# A nanobody against a helical face of ribosome-binding factor A

A helical glutamine, able both to donate and to accept hydrogen bonds, sat beside a hydrophobic patch on the target, ribosome-binding factor A from an unclassified Ignavibacteriota bacterium. The binder was a nanobody of 122 residues.

Target sequence: MSLRTEKVGSLIKEIIAKPISDLAIQAKAGMATVTSVVIAPDLQLAKVNVSCFAGRTKPEDFIKFLDSNKFIIKDVIAKEARLRFIPEIKFYLDDTLDQMDKIQDILDKNKSK

Starting nanobody: QVQLQESGGGLVQAGDSLRLSCTTSGSPFRFFSMGWFRQAPGEEREFGASITTIGTTNYADSVKGRFTISRDNAKNTVYLQMNSLKAEDTAVYYCAATISPLDVRSSKYLYWGQGTQVTVSS

The predicted pose of the binder on its target:
Amino acid sequence: MSLRTEKVGSLIKEIIAKPISDLAIQAKAGMATVTSVVIAPDLQLAKVNVSCFAGRTKPEDFIKFLDSNKFIIKDVIAKEARLRFIPEIKFYLDDTLDQMDKIQDILDKNKSK
Amino acid sequence: QVQLQESGGGLVQAGDSLRLSCTTSGSPFRFFSMGWFRQAPGEEREFGASITTIGTTNYADSVKGRFTISRDNAKNTVYLQMNSLKAEDTAVYYCAATISPLDVRSSKYLYWGQGTQVTVSS
Repeated sequence: MSLRTEKVGSLIKEIIAKPISDLAIQAKAGMATVTSVVIAPDLQLAKVNVSCFAGRTKPEDFIKFLDSNKFIIKDVIAKEARLRFIPEIKFYLDDTLDQMDKIQDILDKNKSK
Repeated sequence: QVQLQESGGGLVQAGDSLRLSCTTSGSPFRFFSMGWFRQAPGEEREFGASITTIGTTNYADSVKGRFTISRDNAKNTVYLQMNSLKAEDTAVYYCAATISPLDVRSSKYLYWGQGTQVTVSS
């Protein structure tokens, strides 16, 4: 992993954090956090991982909304960053906390028996 | 793509009223804070008014009390009601959109309309 891809990923994460949080509130998806941005080695793709919770909108539906409207996020990056090429963006759901809760629930049920 | 189109400009006399409209297309309007800016010949673009996604408004001192910004999310439209117009209100009026909260600086707005001319004769 090059220092350039790490720097670009950190820059993009910093720039998009508030726009994505604002969009989540408006989409009734609750609190959304950009948990990581991973840039492909050729700098053509940015994988953006997002978690959200406490919303009425299913997290999966919010991710679909972000993908369908990702040009807005690319426009924010283009306006704020000094990058010659803005990478293509793909949004992914980070459901790590939900998976941990499901594992704990299974463990709790097994203990009660 | 987000597109903004202003309408409602024209030539009026001082003291008259005008209502500008700005219709959006190509994106979910309800997610944008909207603003109206204006630019007279030879001057920099000046903030006029803004409205957040939840209806909170902000006005430049020069228009406060005379101009009212409003939005209709069902019609994807933002309005600027301009009352008691003065010759110094003559300008091209631009509609603008952003995701961020209210800002008076034009550099913080992502999308812009082409503008509509308002001319106020004395």

All structures and binding effects described here were inferred by computation, and none was observed experimentally. Residues are numbered sequentially along each chain, without antibody-specific numbering.

The glutamine was target Q26, hydrogen-bonded at the start to T53 in the nanobody's CDR2. In CDR1, F31 lay against target L23, Q26, A27 and F65, F32 against I72, and P28 against N69, while S27 and framework V2 met target F71. From CDR3, I99 covered target P19, L23 and I72, L110 reached V76 and K79, and Y111 hydrogen-bonded to D75. Each mutant was built on the incumbent, the best design so far, and compared with it.

## F31W+F32Y

For the F31W+F32Y mutant, predicted binding shrank sharply. The two CDR1 phenylalanines had covered the target's hydrophobic patch, including L23, F65 and I72, and the mutant could not be placed reliably. A larger indole or an added hydroxyl may have fitted that surface poorly.

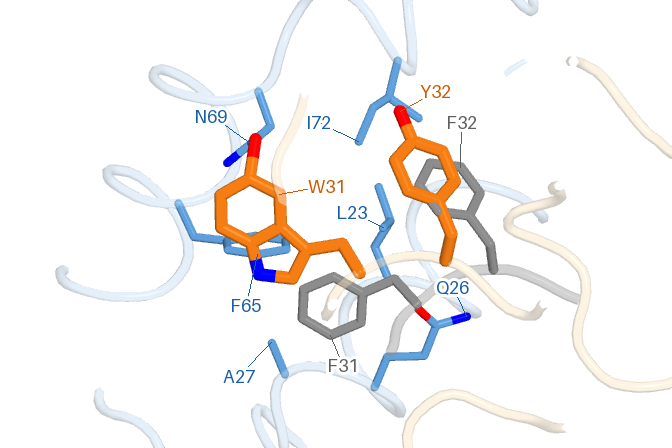
F31W+F32Y near target L23, Q26, F65 and I72, with old side chains gray, new ones orange and target residues blue. Each close-up shows one of several predicted models, with close polar atoms joined by dashes; the text goes by what most predictions agree on, which may be fewer bonds.

## S27Y+L110G

The bottom line on S27Y+L110G was much poorer predicted binding. Nanobody S27 had rested on target F71, and L110 on V76 and K79, but no trustworthy pose remained. Glycine removed a hydrophobic side chain from CDR3 while tyrosine added bulk to CDR1, and either could have been responsible.

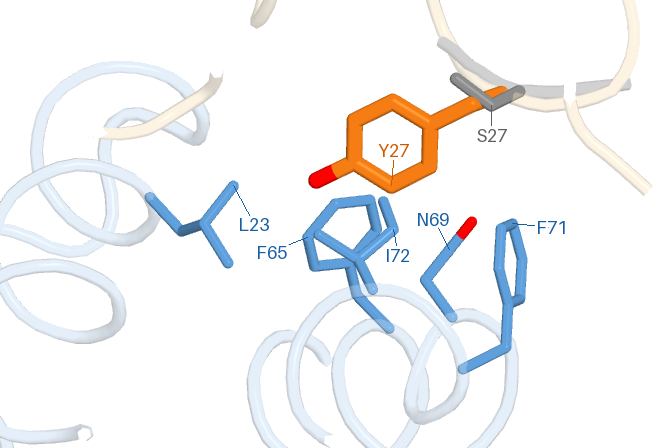
S27Y near target N69, F71 and I72, with the mutant laid onto the earlier pose.

## R30H+K108W

R30H+K108W was expected to weaken binding. R30 in CDR1 had only grazed target Q26, and K108 in CDR3 had grazed K79 and E80. Such light contacts hardly explained why the pose became uncertain, although losing a positive charge near E80 might have contributed.

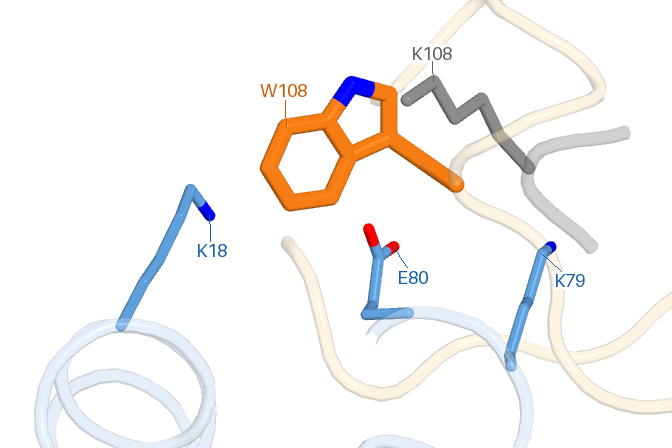
K108W near target K18, K79 and E80.

## T53N+P101I

Predicted affinity for T53N+P101I improved. Like the threonine before it, N53 lay against target Q26, but its hydrogen bond went to that residue's backbone. In CDR3, P101 had only brushed target K18 and D22, whereas I101 settled against D22, I25 and Q26. Isoleucine plausibly buried helix surface that proline could not reach, though the two substitutions were not separated. This mutant became the incumbent.

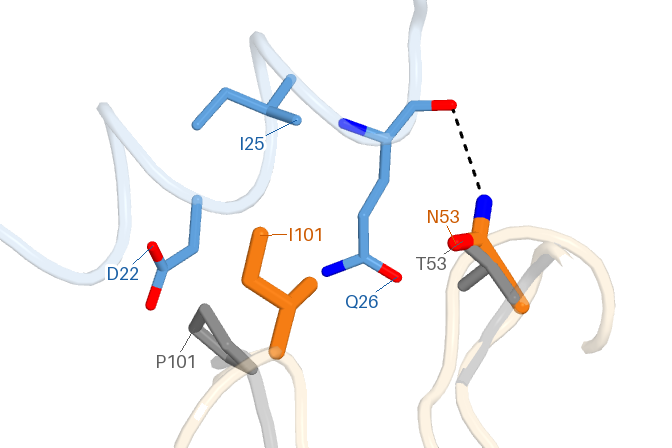
T53N+P101I beside target D22, I25 and Q26, with the old binder laid onto the new pose.

## N53Y+I101K

N53Y+I101K pushed predicted binding downward. With the amide that bonded to target Q26 and the isoleucine on I25 both replaced, the pose was no longer well defined. Tyrosine may have been too large, and lysine's chance of pairing with target D22 brought no evident rescue.

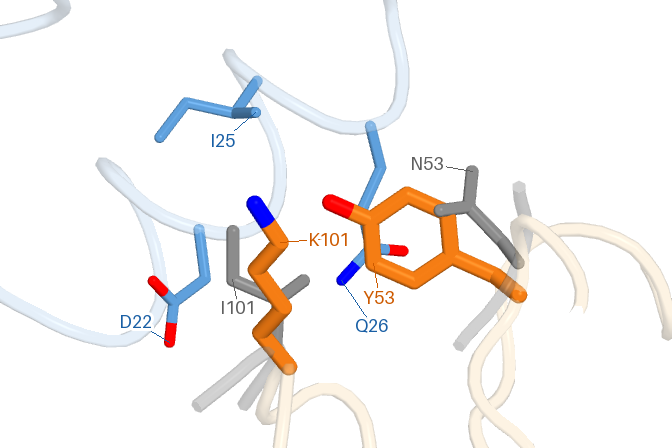
N53Y+I101K near target D22, I25 and Q26.

## F31T+I101N

For F31T+I101N, computed binding strength fell steeply. In the incumbent, F31 touched target Q26, A27 and F65 and bonded to Q26 through its own backbone, while I101 covered I25. The mutant had no dependable pose, perhaps because two hydrophobic contacts had turned polar at once.

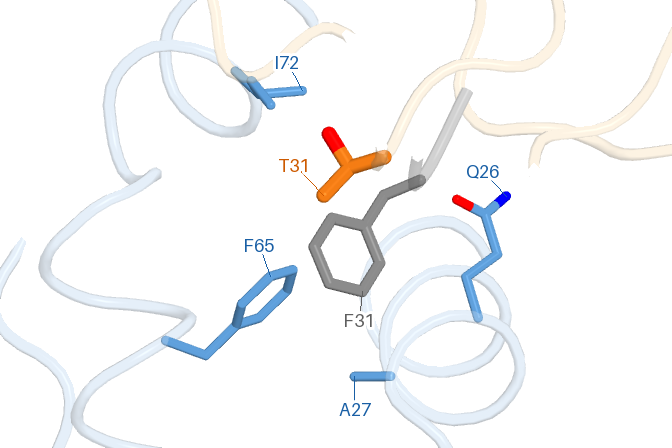
F31T near target Q26, A27, F65 and I72.

## F31L+L110R

The verdict on F31L+L110R was far poorer predicted binding. Leucine kept position 31 hydrophobic opposite target F65, yet the complex could not be modelled with confidence. Arginine replaced the leucine on target V76 and brought a positive charge near K79, so position 31 was not necessarily at fault.

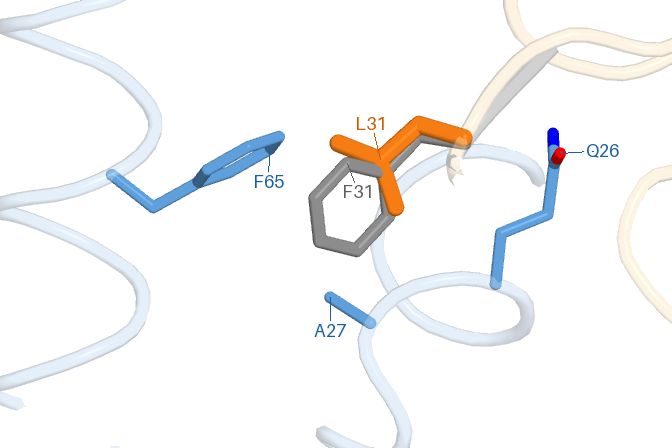
F31L near target Q26, A27 and F65, with the mutant laid onto the earlier pose.

## S27L+F31V

S27L+F31V was expected to improve binding greatly. V31 kept the phenylalanine's contacts with target Q26, A27 and F65, along with its backbone hydrogen bond, and also reached L23. Nanobody S27 had by then lost steady contact, and L27 only skimmed target F71. In CDR3, the backbone of S107 gained a hydrogen bond to target K79.

A compact, branched hydrophobe may have let CDR1 seat better, a reading consistent with the results for the larger leucine and tryptophan and the polar threonine. Valine's share could not be separated from that of L27, and both were carried forward.

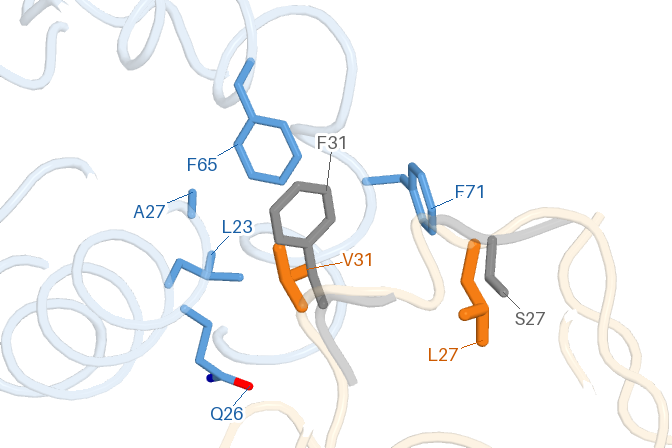
S27L+F31V beside target L23, Q26, A27, F65 and F71.

## S100R+Y111K

Modelled affinity for S100R+Y111K was severely compromised. In CDR3, S100 had lightly touched target D22, and Y111 had both leaned on and hydrogen-bonded to D75. Each substitution offered a positive charge to an aspartate, but no reliable pose emerged. Charge pairing apparently could not offset the lost ring, the added bulk at position 100, or both.

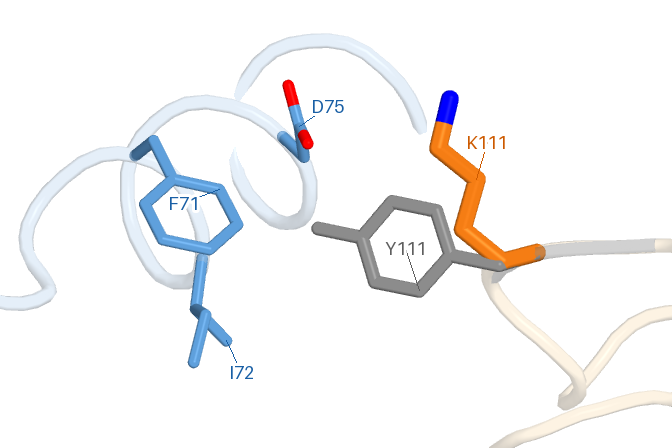
Y111K near target F71, I72 and D75, with the mutant laid onto the earlier pose.

## G26M+R30I

G26M+R30I moved predicted binding down. Nanobody M26 grazed target F71 just as the glycine had, and I30 kept arginine's faint touch on Q26 while losing that on A27. These small differences did not explain the decline, though CDR1 may have needed glycine's backbone freedom.

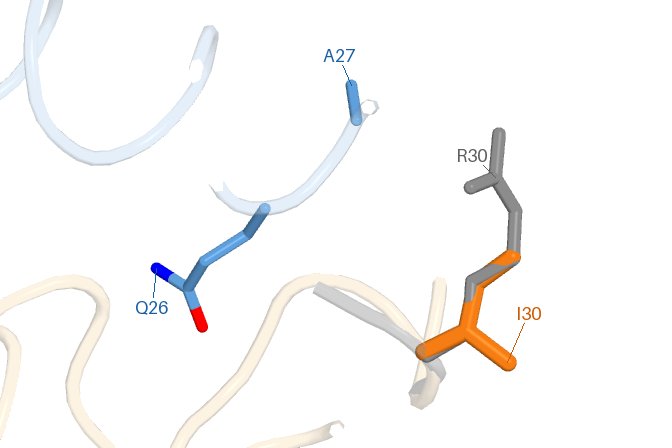
R30I near target Q26 and A27.

## V31F+I101P

For V31F+I101P, which restored two starting residues, predicted binding dropped heavily. F31 lacked valine's contact with target L23 and its backbone bond to Q26, and P101 gave up I25 and Q26, only brushing D22. The losses spread: nanobody P28 left target N69, and the hydrogen bonds from N53 to Q26 and from S107 to K79 disappeared. L27 and N53 were thus not enough, and the V31 and I101 pair seemed to seat all three loops.

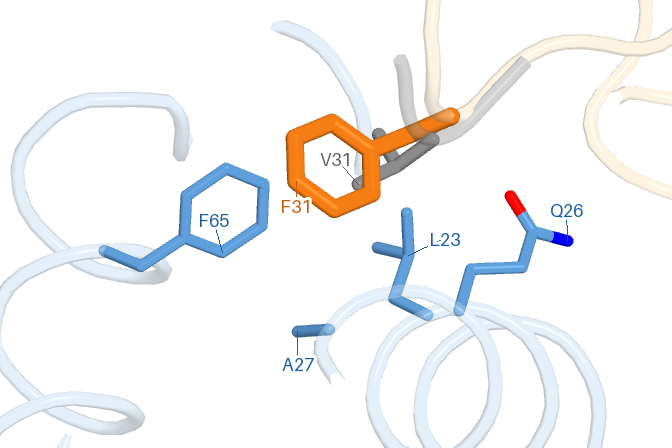
V31F beside target L23, Q26, A27 and F65.

## R30I+I101F

R30I+I101F came out with predicted binding essentially unaffected. F101 covered target D22, I25 and Q26 as isoleucine had, while I30 made no steady contact and the bond from nanobody S107 to target K79 was lost. Position 101 appeared to accept either hydrophobe, unless the two substitutions offset each other. The incumbent was retained.

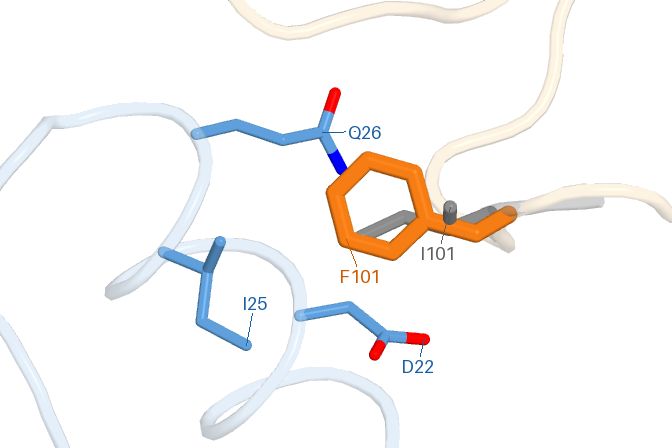
I101F beside target D22, I25 and Q26.

## L102G+V104T

L102G+V104T was expected to strengthen binding. Neither CDR3 position touched the target steadily before or after, so direct contacts did not account for the gain. Glycine may have eased the loop's conformation next to I101, or threonine may have suited a solvent-facing position. This mutant became the incumbent.

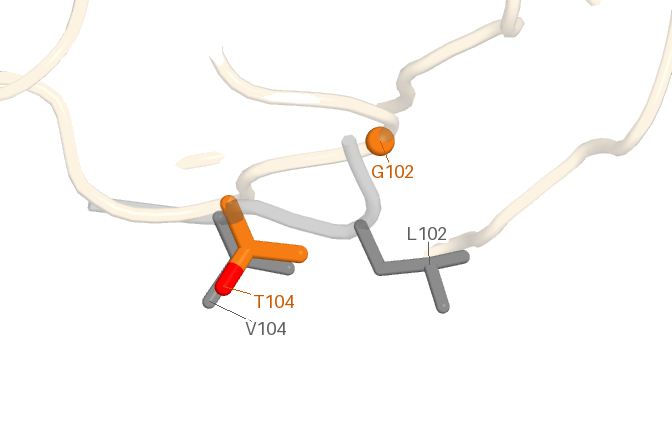
L102G+V104T, with no target residue close enough to be drawn.

## N53T+I101N

Predicted affinity for N53T+I101N was reduced. T53 still hydrogen-bonded to target Q26, though no longer to its backbone, and N101 traded isoleucine's packing against D22, I25 and Q26 for a hydrogen bond to Q26. Nanobody V31 and I99 lost their backbone bonds to that glutamine, and V31 left target A27, while L110 gained contact with D75. The new polar partner may have disturbed the network around Q26 while leaving I25 uncovered.

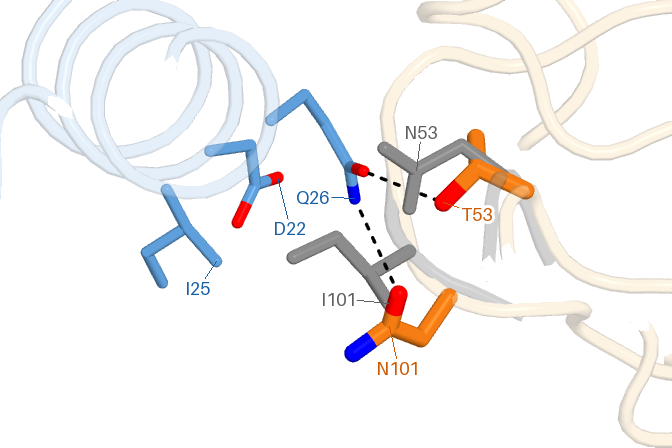
N53T+I101N beside target D22, I25 and Q26.

## G26E+Y111V

G26E+Y111V drove predicted binding far downward. Nanobody G26 had only skimmed target F71, whereas Y111 had been hydrogen-bonded to D75, and the mutant found no convincing pose. Valine offered neither tyrosine's reach nor its hydroxyl, although replacing the CDR1 glycine could also have hurt.

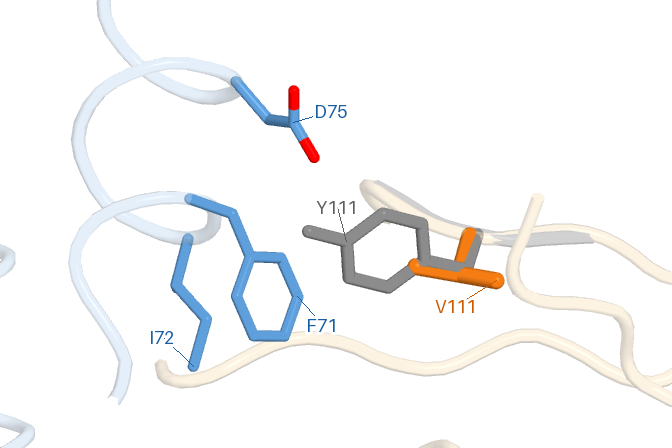
Y111V near target F71, I72 and D75, with the mutant laid onto the earlier pose.

## S107R+Y111L

For S107R+Y111L, modelled binding weakened drastically. Nanobody S107 had bonded through its backbone to target K79, and Y111 to D75, but the mutant's placement was uncertain. Arginine may have been repelled by K79, and leucine's side chain could not hydrogen-bond to the aspartate. All three replacements of Y111 had now accompanied large predicted losses, though always with a second substitution.

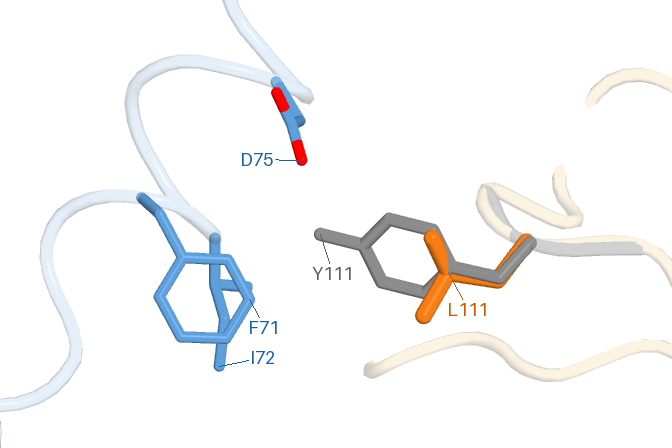
Y111L near target F71, I72 and D75, with the mutant laid onto the earlier pose.

## The resulting design

The best design carried S27L+F31V+T53N+P101I+L102G+V104T. It was predicted to bind far better than the starting nanobody, with a confidently modelled interface.

Final nanobody: QVQLQESGGGLVQAGDSLRLSCTTSGLPFRVFSMGWFRQAPGEEREFGASITNIGTTNYADSVKGRFTISRDNAKNTVYLQMNSLKAEDTAVYYCAATISIGDTRSSKYLYWGQGTQVTVSS

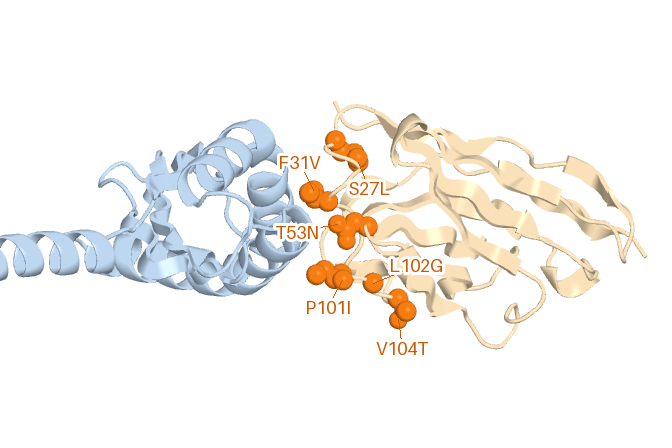
The whole final complex, with the target pale blue, the binder pale orange and side chains that differ from the start as orange spheres.

## What this target wants from a binder

The predictions favored surrounding target Q26 with hydrogen bonds and flanking it with hydrophobes. Nanobody N53 bonded to the glutamine's backbone, and the backbones of V31 and I99 also bonded to Q26. Position 31 did best with a compact valine against target L23, A27 and F65, introduced together with L27. Position 101 favored isoleucine or phenylalanine over target D22 and I25.

The neighboring surface was covered by nonpolar residues kept from the start: nanobody P28, F32 and I99 around target I72, V2 on F71, and L110 on V76. At the charged edge, the models favored tyrosine at 111 against target D75, a backbone bond from S107 to K79, and lysine at 108, which formed a salt bridge with E80 in the final complex. Away from the interface, G102 and T104 were favored as a pair.

The predictions argued against bulky or polar residues at 31, against proline, asparagine or lysine at 101, and against replacing nanobody G26, L110 or Y111. New positive charges near the target's aspartates brought no predicted benefit. Because every mutant carried two substitutions, these preferences remained inferences from pairs.